Designing a minibinder against a bacterial decarboxylase

Target sequence: MATIQLEVLNESDFNEWQVALGWVFEHSPWVAEKAWIFRPFSSIDQLHQIMLQNVLEASYDQQIQLIRAHPNLATKLQISEISQKEQQGVGLDRLTSEEFAEFTESNDAYMQRFEFPFILAVRGQTKESILASMRERIHHTAEVELAKALNEIRKITLFRLKDLIIE

Starting binder sequence: QYYLFSDEQEKELDRLQEELDKVLEKMEKSGDKNNPELVKELEEIDDQFDEFFLKYMKDKEKYKKFKKKYLQ

Structure prediction before any mutation:
Amino acid sequence: MATIQLEVLNESDFNEWQVALGWVFEHSPWVAEKAWIFRPFSSIDQLHQIMLQNVLEASYDQQIQLIRAHPNLATKLQISEISQKEQQGVGLDRLTSEEFAEFTESNDAYMQRFEFPFILAVRGQTKESILASMRERIHHTAEVELAKALNEIRKITLFRLKDLIIE
Amino acid sequence: QYYLFSDEQEKELDRLQEELDKVLEKMEKSGDKNNPELVKELEEIDDQFDEFFLKYMKDKEKYKKFKKKYLQ
């Protein structure tokens, strides 16, 4: 795991900043870009709060683009080194064929209803809690589910920042 | 352009983050991420974040409609 000191980030130029942080919000480097001018940051939490303000103040279209840039949960189960770290501790790498099919069917139904992927920060979750969340969230209104998706992104991005940055 | 959280909103986010950090620290010390009392506390904090985001987004839309209707 490559890490960087917060004070080094505070002293970085714009290109270095974007290389280090532009990926933290999925395919949405504008979030880190807008945070650049608020340097120096005293903590990871302060940096993250400014990035969240950038997301919450963004247009509906930008918020939807951010959400749609995330892989759905079934795709994450098959995939990346960063996603694998986020999945450690919950046992998702050990799903039965039947469990995987249920996750896949639930993701497909969710996508049909909301037209964006089911986003869940899986750190701290179990297989049972993830399935319960999927069963509950399919019944939300679009407004409630948008807010929920952004809160899940808050959790995912905070984990990413805390894994990357040493205070 | 302006930012963006009111003082009250910043205080609420700070409070939620502090409570979250406390629960996560307790879970780390116990080594039991399935402790029912700590799991319940985490869920309650998460619900409050959900409500914060939902309220923020509704308030932003109400302000945009008010501004468009009355302040153009």
């Amino acid at each position: 795991m490559a890490t960087i000191q917060l004070e080094v980030l505070n002293e970085s130029d714009f290109n270095e900043w974007q290389v280090a942080l532009g990926w933290v919000f999925e395919h949405s480097p504008w979030v880190a870009e807008k945070a650049w001018i608020f340097r120096p940051f005293s903590s990871i939490d302060q940096l993250h709060q400014i990035m969240l303000q950038n997301v919450l103040e963004a247009s509906y279209d930008q918020q939807i683009q951010l959400i749609r840039a995330h892989p759905n949960l079934a795709t994450k189960l098959q995939i990346s080194e960063i996603s694998q770290k986020e999945q450690q501790g919950v046992g998702l790498d050990r799903l039965t064929s039947e469990e995987f099919a249920e996750f896949t069917e639930s993701n497909d139904a969710y996508m049909q209803r909301f037209e964006f992927p089911f986003i869940l920060a899986v750190r701290g979750q179990t297989k049972e809690s993830i399935l319960a969340s999927m069963r509950e969230r399919i019944h939300h209104t679009a407004e409630v589910e948008l807010a929920k998706a952004l809160n899940e992104i808050r959790k995912i991005t905070l984990f990413r920042l805390k894994d990357l940055i040493i205070e | 352009q302006y930012y963006l959280f009111s003082d009250e909103q910043e205080k609420e986010l700070d409070r939620l983050q502090e409570e979250l950090d406390k629960v996560l620290e307790k879970m780390e010390k116990s080594g039991d991420k399935n402790n029912p009392e700590l799991v319940k506390e985490l869920e309650e904090i998460d619900d409050q974040f959900d409500e914060f985001f939902l309220k923020y987004m509704k308030d932003k839309e109400k302000y945009k409609k008010f501004k468009k209707k009355y302040l153009q």

The target is bacterial 2-oxo-4-hydroxy-4-carboxy-5-ureidoimidazoline decarboxylase. The site is largely helical, spanning target residues from Asp45 to Gln63 and from Glu143 to Lys162. The 72-residue binder meets it with an N-terminal loop and two helices. All structures and effects on binding are computed estimates, untested by experiment.

Each variant is made from, and compared with, the working design, the best one so far. Residues belong to the binder unless marked as the target's.

Problem: Leu13, in the first helix, grazes target Gln49. What happens on changing Leu13 to Lys?

Solution: The variant scores below the starting design. Lysine also just brushes target Gln49, but the binder shifts: Phe5 loses its packing and Asp46 a hydrogen bond to target Asn151. The new charge may be unwelcome where it finds no partner.

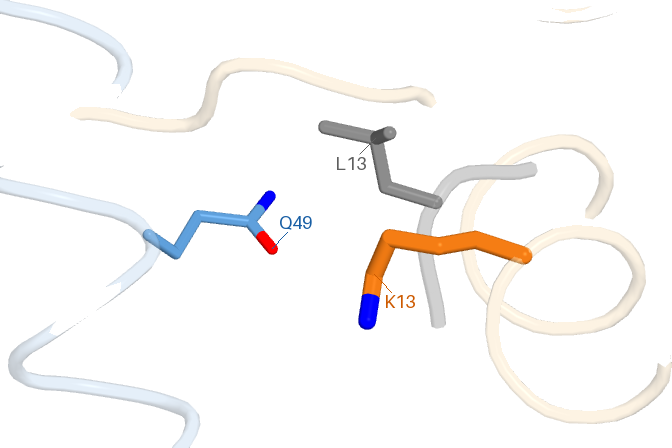
Leu13 to Lys beside target Gln49, with the old side chain gray, the new one orange and target residues blue. Dashes in these pictures mark polar contacts in a single prediction; some don't hold up in repeat predictions, and the text doesn't count them.

Problem: Given that same faint contact with target Gln49, how does Leu13 to Phe fare?

Solution: It is predicted to bind better and becomes the working design. The ring packs against target Gln49 and Leu52, and Phe5 now reaches target Gln49 too. A larger nonpolar side chain probably fills space left open here.

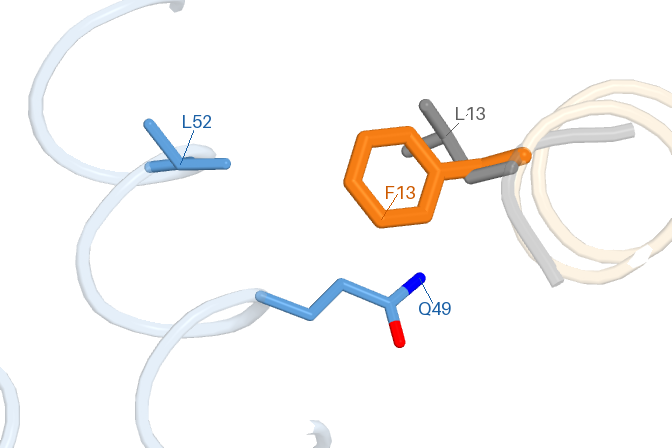
Leu13 to Phe, with target Gln49 and Leu52.

Problem: Glu18 has no lasting target contact. Asp50, in the second helix, forms a salt bridge with target Lys148 and a hydrogen bond with target Asn151. What follows from Glu18 to Lys with Asp50 to Gln?

Solution: The modelled interaction gets stronger, and both changes are kept. Lys18 makes no steady contact either. Gln50 packs on target Ala147 and Lys148 and hydrogen-bonds to the backbone of target Val144 and Lys148. Its longer reach may outweigh the lost salt bridge, though the two changes are not tested separately.

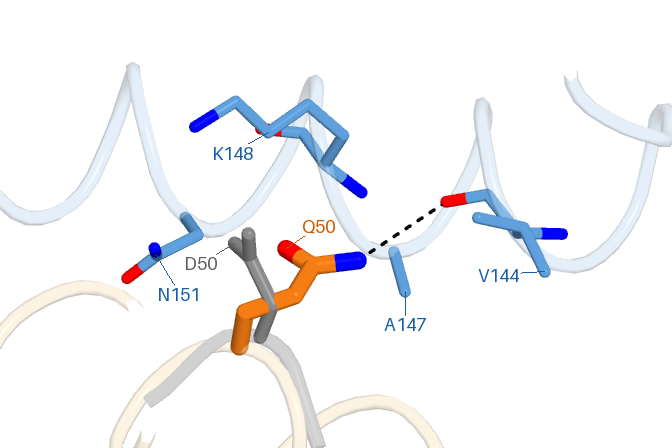
Asp50 to Gln, with target Val144, Ala147, Lys148 and Asn151.

Problem: Leu24 rests on target Phe159, Asp46 forms salt bridges with target Lys148, Arg154 and Lys155, and Phe53 packs on target Leu56, Leu150, Asn151 and Arg154. What do Leu24 to Gln, Asp46 to Tyr and Phe53 to Leu do together?

Solution: The variant scores far below the working design, with no reliable placement on the target. Losing charge pairing and nonpolar bulk at once could explain this, but no single change can be blamed.

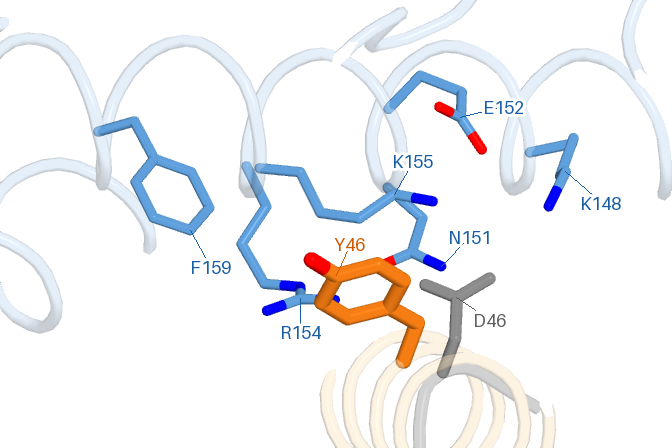
Asp46 to Tyr, overlaid on the earlier pose near target Lys148, Arg154 and Lys155.

Problem: Phe5, in the loop, lies against target Gln49, Gln53 and Leu56, with a backbone hydrogen bond to target Gln53. What is the effect of Phe5 to Tyr?

Solution: The change is expected to hurt. Tyrosine keeps the packing but loses the backbone bond, perhaps because accommodating its hydroxyl nudges the loop.

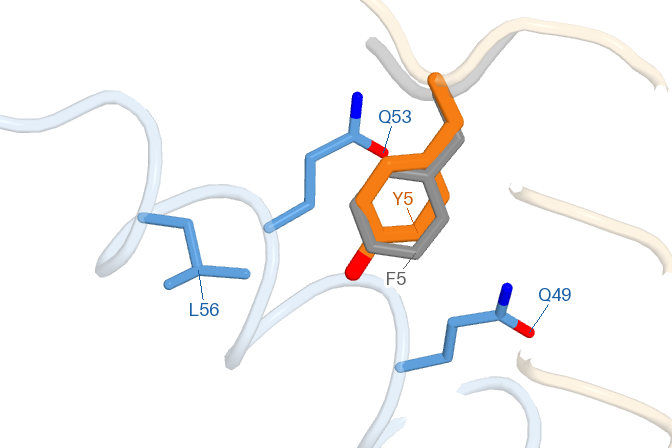
Phe5 to Tyr, with target Gln49, Gln53 and Leu56.

Problem: Leu20, in the first helix, only skims target Arg154 and Leu158. How does Leu20 to Ile compare?

Solution: It scores about level with the working design, so Leu20 stays. Isoleucine skims the same residues, and such a loose contact probably cannot distinguish two similar side chains.

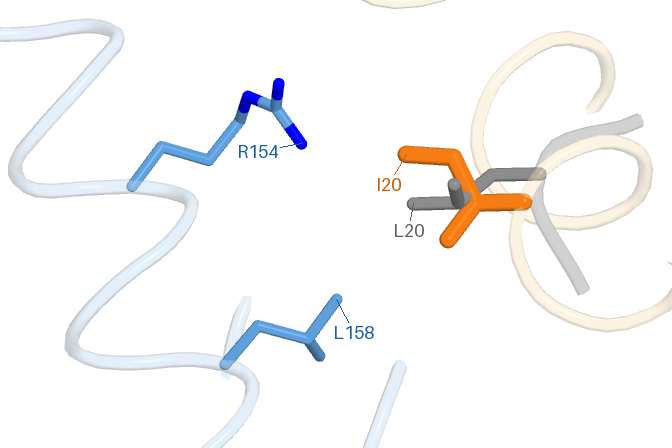
Leu20 to Ile, with target Arg154 and Leu158.

Problem: Glu10 brushes target Gln49 and Gln53, Leu24 sits on target Phe159, and Leu54 covers target Glu143, Val144 and Ala147. What comes of Glu10 to Leu, Leu24 to Phe and Leu54 to Met?

Solution: Predicted binding is essentially unchanged, and none is kept. Leu10 grazes target Gln49, Phe24 still meets target Phe159, and Met54 packs only on target Val144. These positions may tolerate varied nonpolar residues, or the effects may cancel.

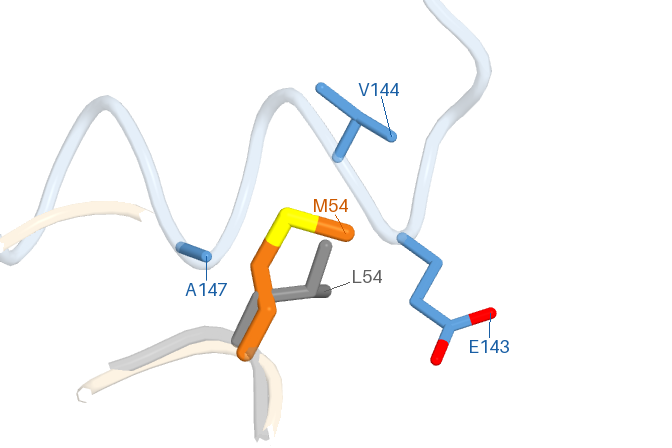
Leu54 to Met, with target Glu143, Val144 and Ala147.

Problem: Phe5 and Phe53 both contact target Leu56, one from the loop and one from the second helix. What results from Phe5 to Ala with Phe53 to Trp?

Solution: The modelled interaction gets much weaker. Ala5 has only a backbone hydrogen bond to target Glu57. Trp53 adds target Val55 and Ala147 and hydrogen-bonds to target Asn151, but leaves target Arg154. The binder shifts, and Tyr56 and Lys60 lose hydrogen bonds. Removing one ring while enlarging the other probably unsettles the fit.

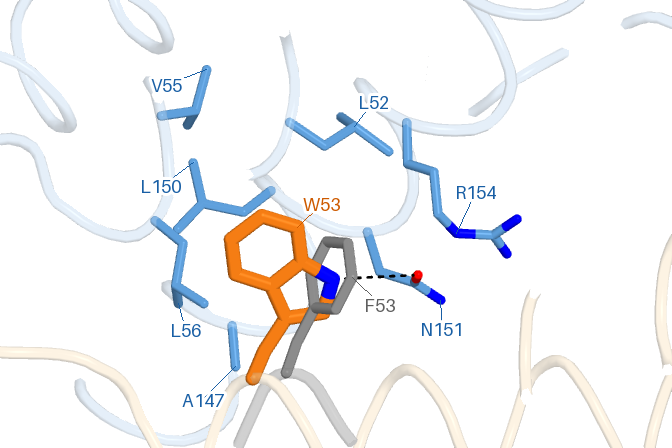
Phe53 to Trp, with target Leu56, Ala147, Leu150, Asn151 and Arg154.

Problem: Besides its salt bridges, Asp46 hydrogen-bonds to target Asn151 and lies near the like charge of target Glu152. What does Asp46 to Gln do alone?

Solution: It is predicted to bind far worse, and no convincing complex emerges. Glutamine can form hydrogen bonds but is longer and neutral. Pairing with the target's basic cluster apparently matters more than any repulsion from target Glu152.

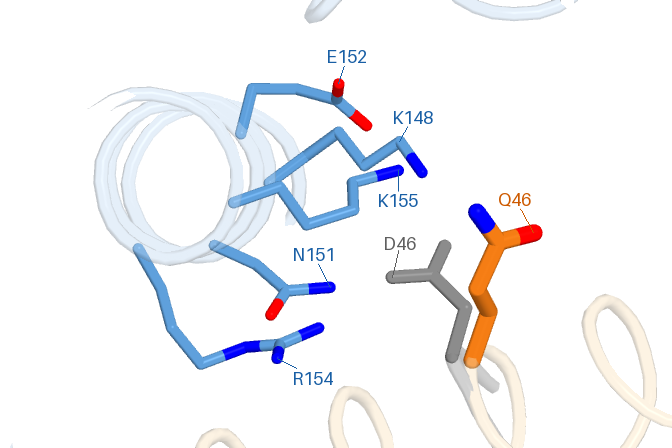
Asp46 to Gln, overlaid on the earlier pose near target Lys148, Asn151, Arg154 and Lys155.

Problem: Asp46 faces that basic cluster, while Phe53 lies against target Leu56 and Leu150. How do Asp46 to Trp and Phe53 to Ala fare together?

Solution: This pair scores far below the working design and has no dependable binding mode. Losing the aspartate could suffice, so the cost of removing the ring at 53 is unknown.

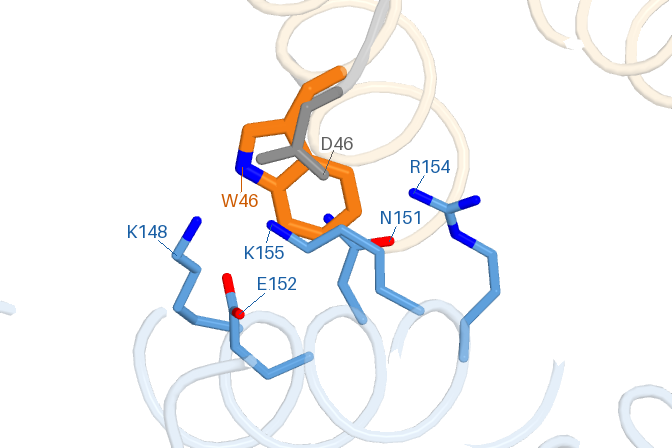
Asp46 to Trp, overlaid on the earlier pose near target Lys148, Arg154 and Lys155.

Problem: Phe49 packs on target Arg154, and Leu54 on target Glu143, Val144 and Ala147. Tyr56 touches target Leu56 and hydrogen-bonds to target Glu57. What about Phe49 to Glu, Leu54 to Lys and Tyr56 to Asn?

Solution: Together they are expected to hurt badly, leaving the binder's position uncertain. Glu49 and Lys54 could in principle pair with opposite target charges, but that seemingly cannot replace the nonpolar surface the three changes remove.

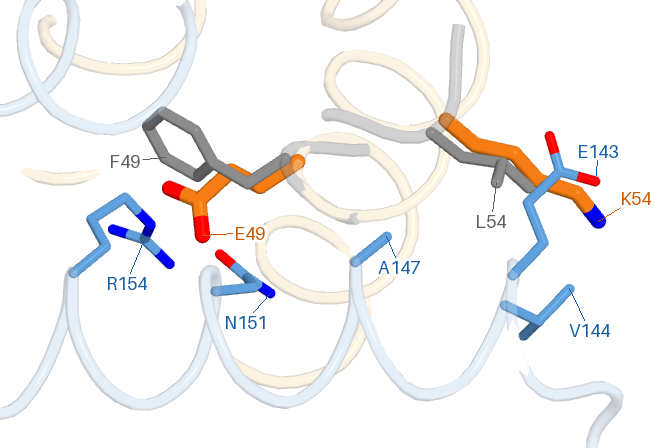
Phe49 to Glu and Leu54 to Lys, overlaid on the earlier pose near target Glu143, Val144, Ala147 and Arg154.

Problem: Phe5 lies on target Gln49, Gln53 and Leu56, Met57 on target Leu146, Ala147 and Leu150, and Lys58 on target Glu143. What follows from Phe5 to Leu, Met57 to Arg and Lys58 to Gly?

Solution: The variant is predicted to bind far worse, with no settled pose. Arginine brings charge to a nonpolar patch, glycine tends to loosen helices and leucine offers less surface than the ring. Any of these could contribute.

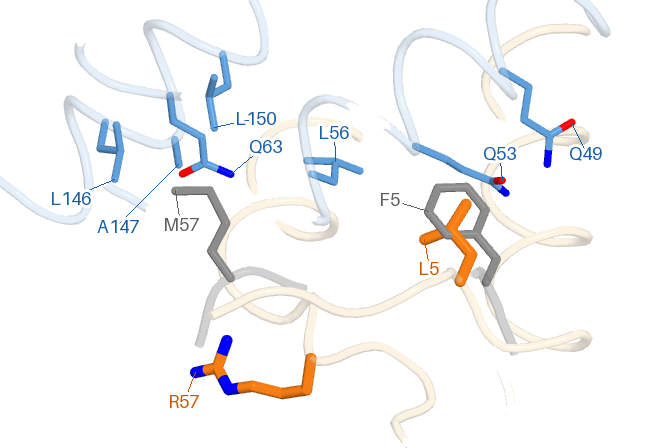
Phe5 to Leu and Met57 to Arg, with target Gln53, Leu56, Leu146 and Leu150.

Problem: Leu4 packs on target Gln53 and Glu57, with a backbone hydrogen bond to the former, and Phe49 rests on target Arg154. What is the effect of Leu4 to Pro with Phe49 to Trp?

Solution: The modelled interaction gets weaker. Pro4 only grazes target Glu57, and Trp49 gains no new partner. Phe5 and Gln50 each lose a hydrogen bond. These losses may explain the result, but either change could be responsible.

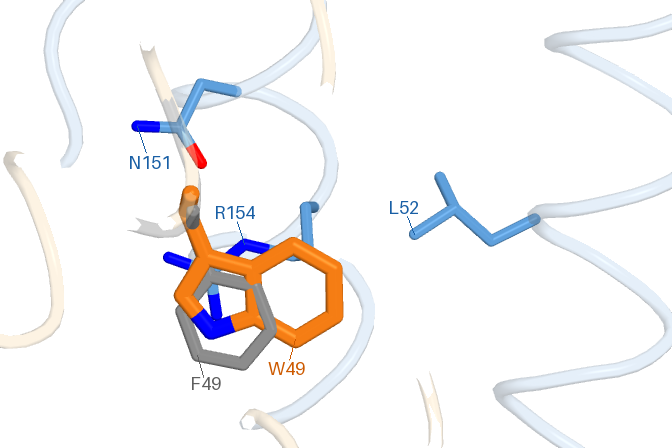
Phe49 to Trp, with target Leu52, Asn151 and Arg154.

Problem: Leu4 contacts target Gln53 and Glu57, Phe13 target Gln49 and Leu52, and Gln17 target Asp45. What comes of Leu4 to Pro, Phe13 to Leu and Gln17 to Val?

Solution: The variant scores above the working design and replaces it. Pro4 again grazes target Glu57, Leu13 packs on target Gln49 and Gln53, and Val17 stays on target Asp45. Phe5 moves its backbone hydrogen bond to target Glu57 and Glu10 gains one to target Gln49, while Asp21 loses a salt bridge to target Lys162. The loop and first helix seem to resettle together, so the preferred residue at 13 may depend on its neighbors.

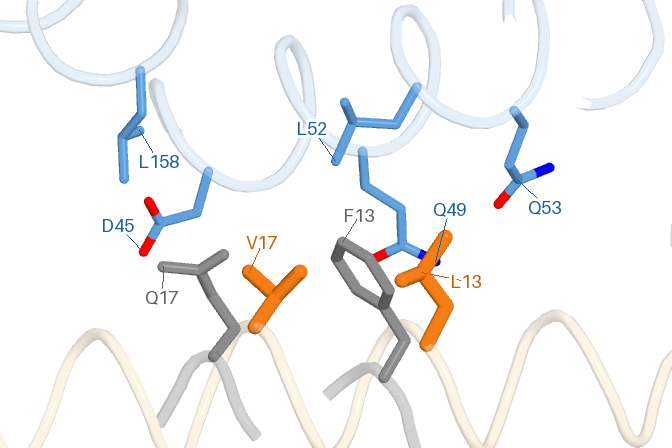
Phe13 to Leu and Gln17 to Val, with target Asp45, Gln49, Leu52 and Gln53.

Problem: Asp14 scarcely reaches target Gln49, while Phe53 packs on target Leu56, Leu150, Asn151 and Arg154. How do Asp14 to Leu and Phe53 to Trp compare?

Solution: They are expected to hurt greatly, and no trustworthy complex is found. Both Trp53 variants do poorly, suggesting that the larger ring fits badly, although each carries a second change.

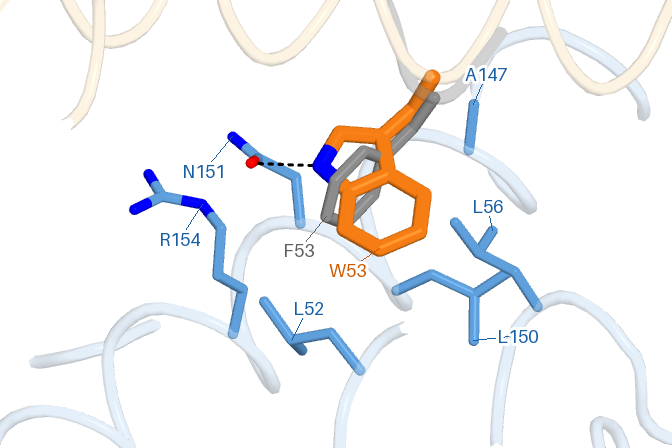
Phe53 to Trp, with target Leu56, Leu150, Asn151 and Arg154.

Problem: Gln50 packs on target Ala147 and Lys148 and hydrogen-bonds to the backbone of target Val144. Lys62 and Tyr70 have no lasting target contact. What do Gln50 to Ser, Lys62 to Ala and Tyr70 to Phe do?

Solution: The combination is predicted to bind worse. Ser50 trades glutamine's contacts for a hydrogen bond to target Asn151, while Ala62 and Phe70 still make no steady contact. Serine's short reach is a plausible cause, though not an isolated one.

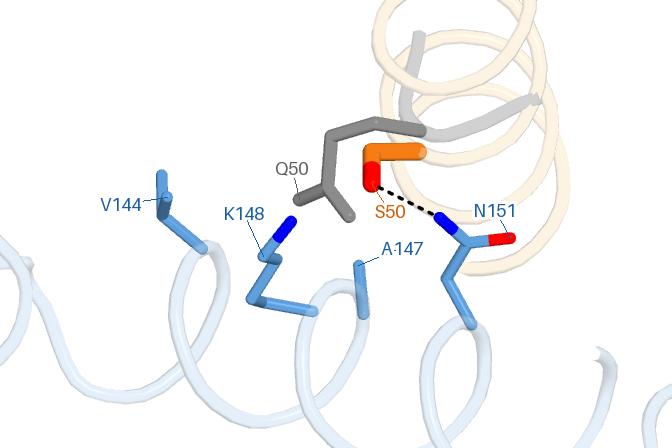
Gln50 to Ser, with target Val144, Ala147, Lys148 and Asn151.

Problem: Met57 nestles against target Leu56, Leu146, Ala147 and Leu150. What happens with Met57 to Phe?

Solution: It scores below the working design. The ring gains target Gln63 but loses target Leu146, and both Leu54 and Lys58 come away from target Glu143. Flexible methionine probably follows this surface better than a rigid ring does.

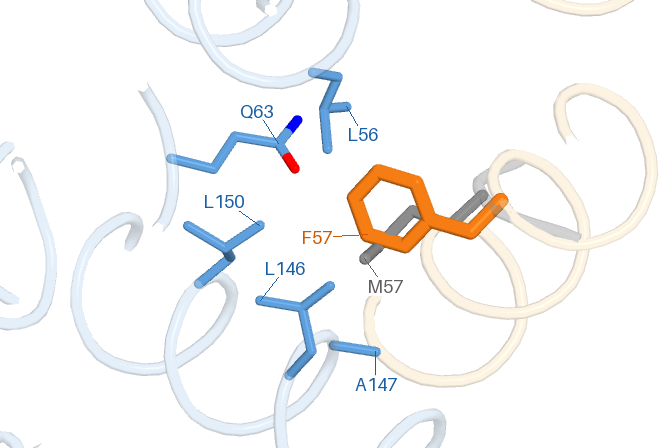
Met57 to Phe, with target Leu56, Gln63, Leu146, Ala147 and Leu150.

Problem: Leu54 covers target Glu143, Val144 and Ala147, and Lys60 hydrogen-bonds to the backbone of target Leu56, Glu57 and Ala58. What results from Leu54 to Asn with Lys60 to Phe?

Solution: The modelled interaction gets far weaker, with no well-defined pose. Asparagine offers little nonpolar surface, and phenylalanine's side chain cannot donate hydrogen bonds. Either loss might be responsible.

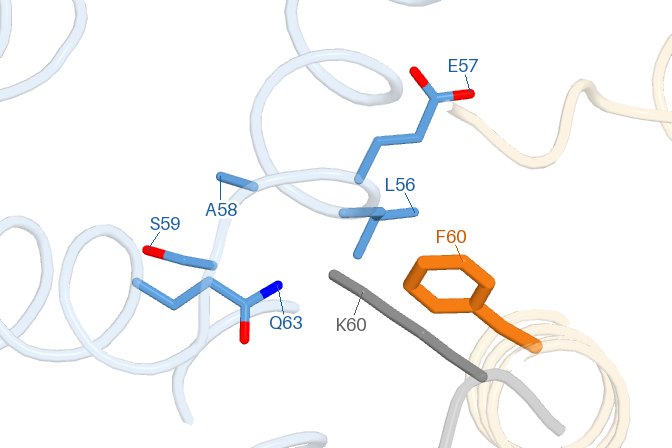
Lys60 to Phe, with target Leu56, Glu57 and Ala58.

Problem: Asp46 still pairs with target Lys148, Arg154 and Lys155. How does Asp46 to His fare?

Solution: It is predicted to bind far worse, and the binder cannot be placed reliably. Like glutamine, tyrosine and tryptophan, histidine is bulkier than aspartate and lacks the negative charge this spot appears to need.

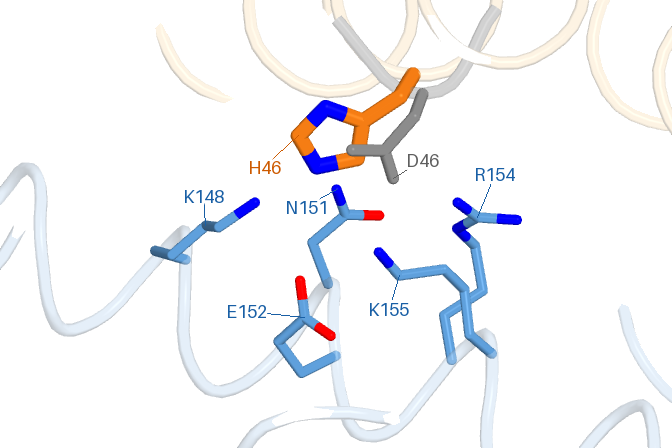
Asp46 to His, overlaid on the earlier pose near target Lys148, Asn151, Arg154 and Lys155.

The best design overall carries Leu4 to Pro, Gln17 to Val, Glu18 to Lys and Asp50 to Gln, with leucine restored at 13. It scores far above the start, and its interface is predicted with confidence.

Final binder sequence: QYYPFSDEQEKELDRLVKELDKVLEKMEKSGDKNNPELVKELEEIDDQFQEFFLKYMKDKEKYKKFKKKYLQ

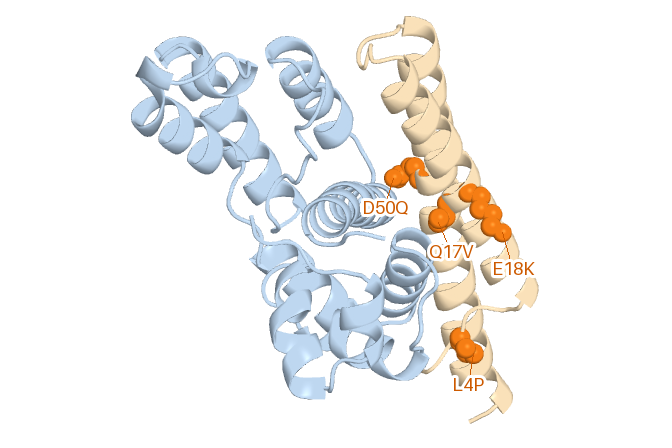
The final complex, with the target pale blue, the binder pale orange and side chains that differ from the start as orange spheres.

The predictions most clearly favor aspartate at binder position 46, facing target Lys148, Arg154 and Lys155. Beside it they favor a nonpolar face: Phe49 on target Arg154, Phe53 and flexible Met57 on target Leu56 and Leu150, and leucine or perhaps methionine at 54 on target Val144. Gln50 and Lys60 supply hydrogen bonds to the target backbone. Of these, only positions 46 and 57 are tested alone.

Along the target's other stretch, the predictions favor Phe5 against target Gln53 and Leu56, and a nonpolar residue at 13 by target Gln49, with leucine working alongside Pro4 and Val17. They argue against removing the charge at 46 and against Lys13, Tyr5 or Phe57. On the less certain evidence of combined changes, they also disfavor tryptophan at 53 and polar or charged replacements across the nonpolar face.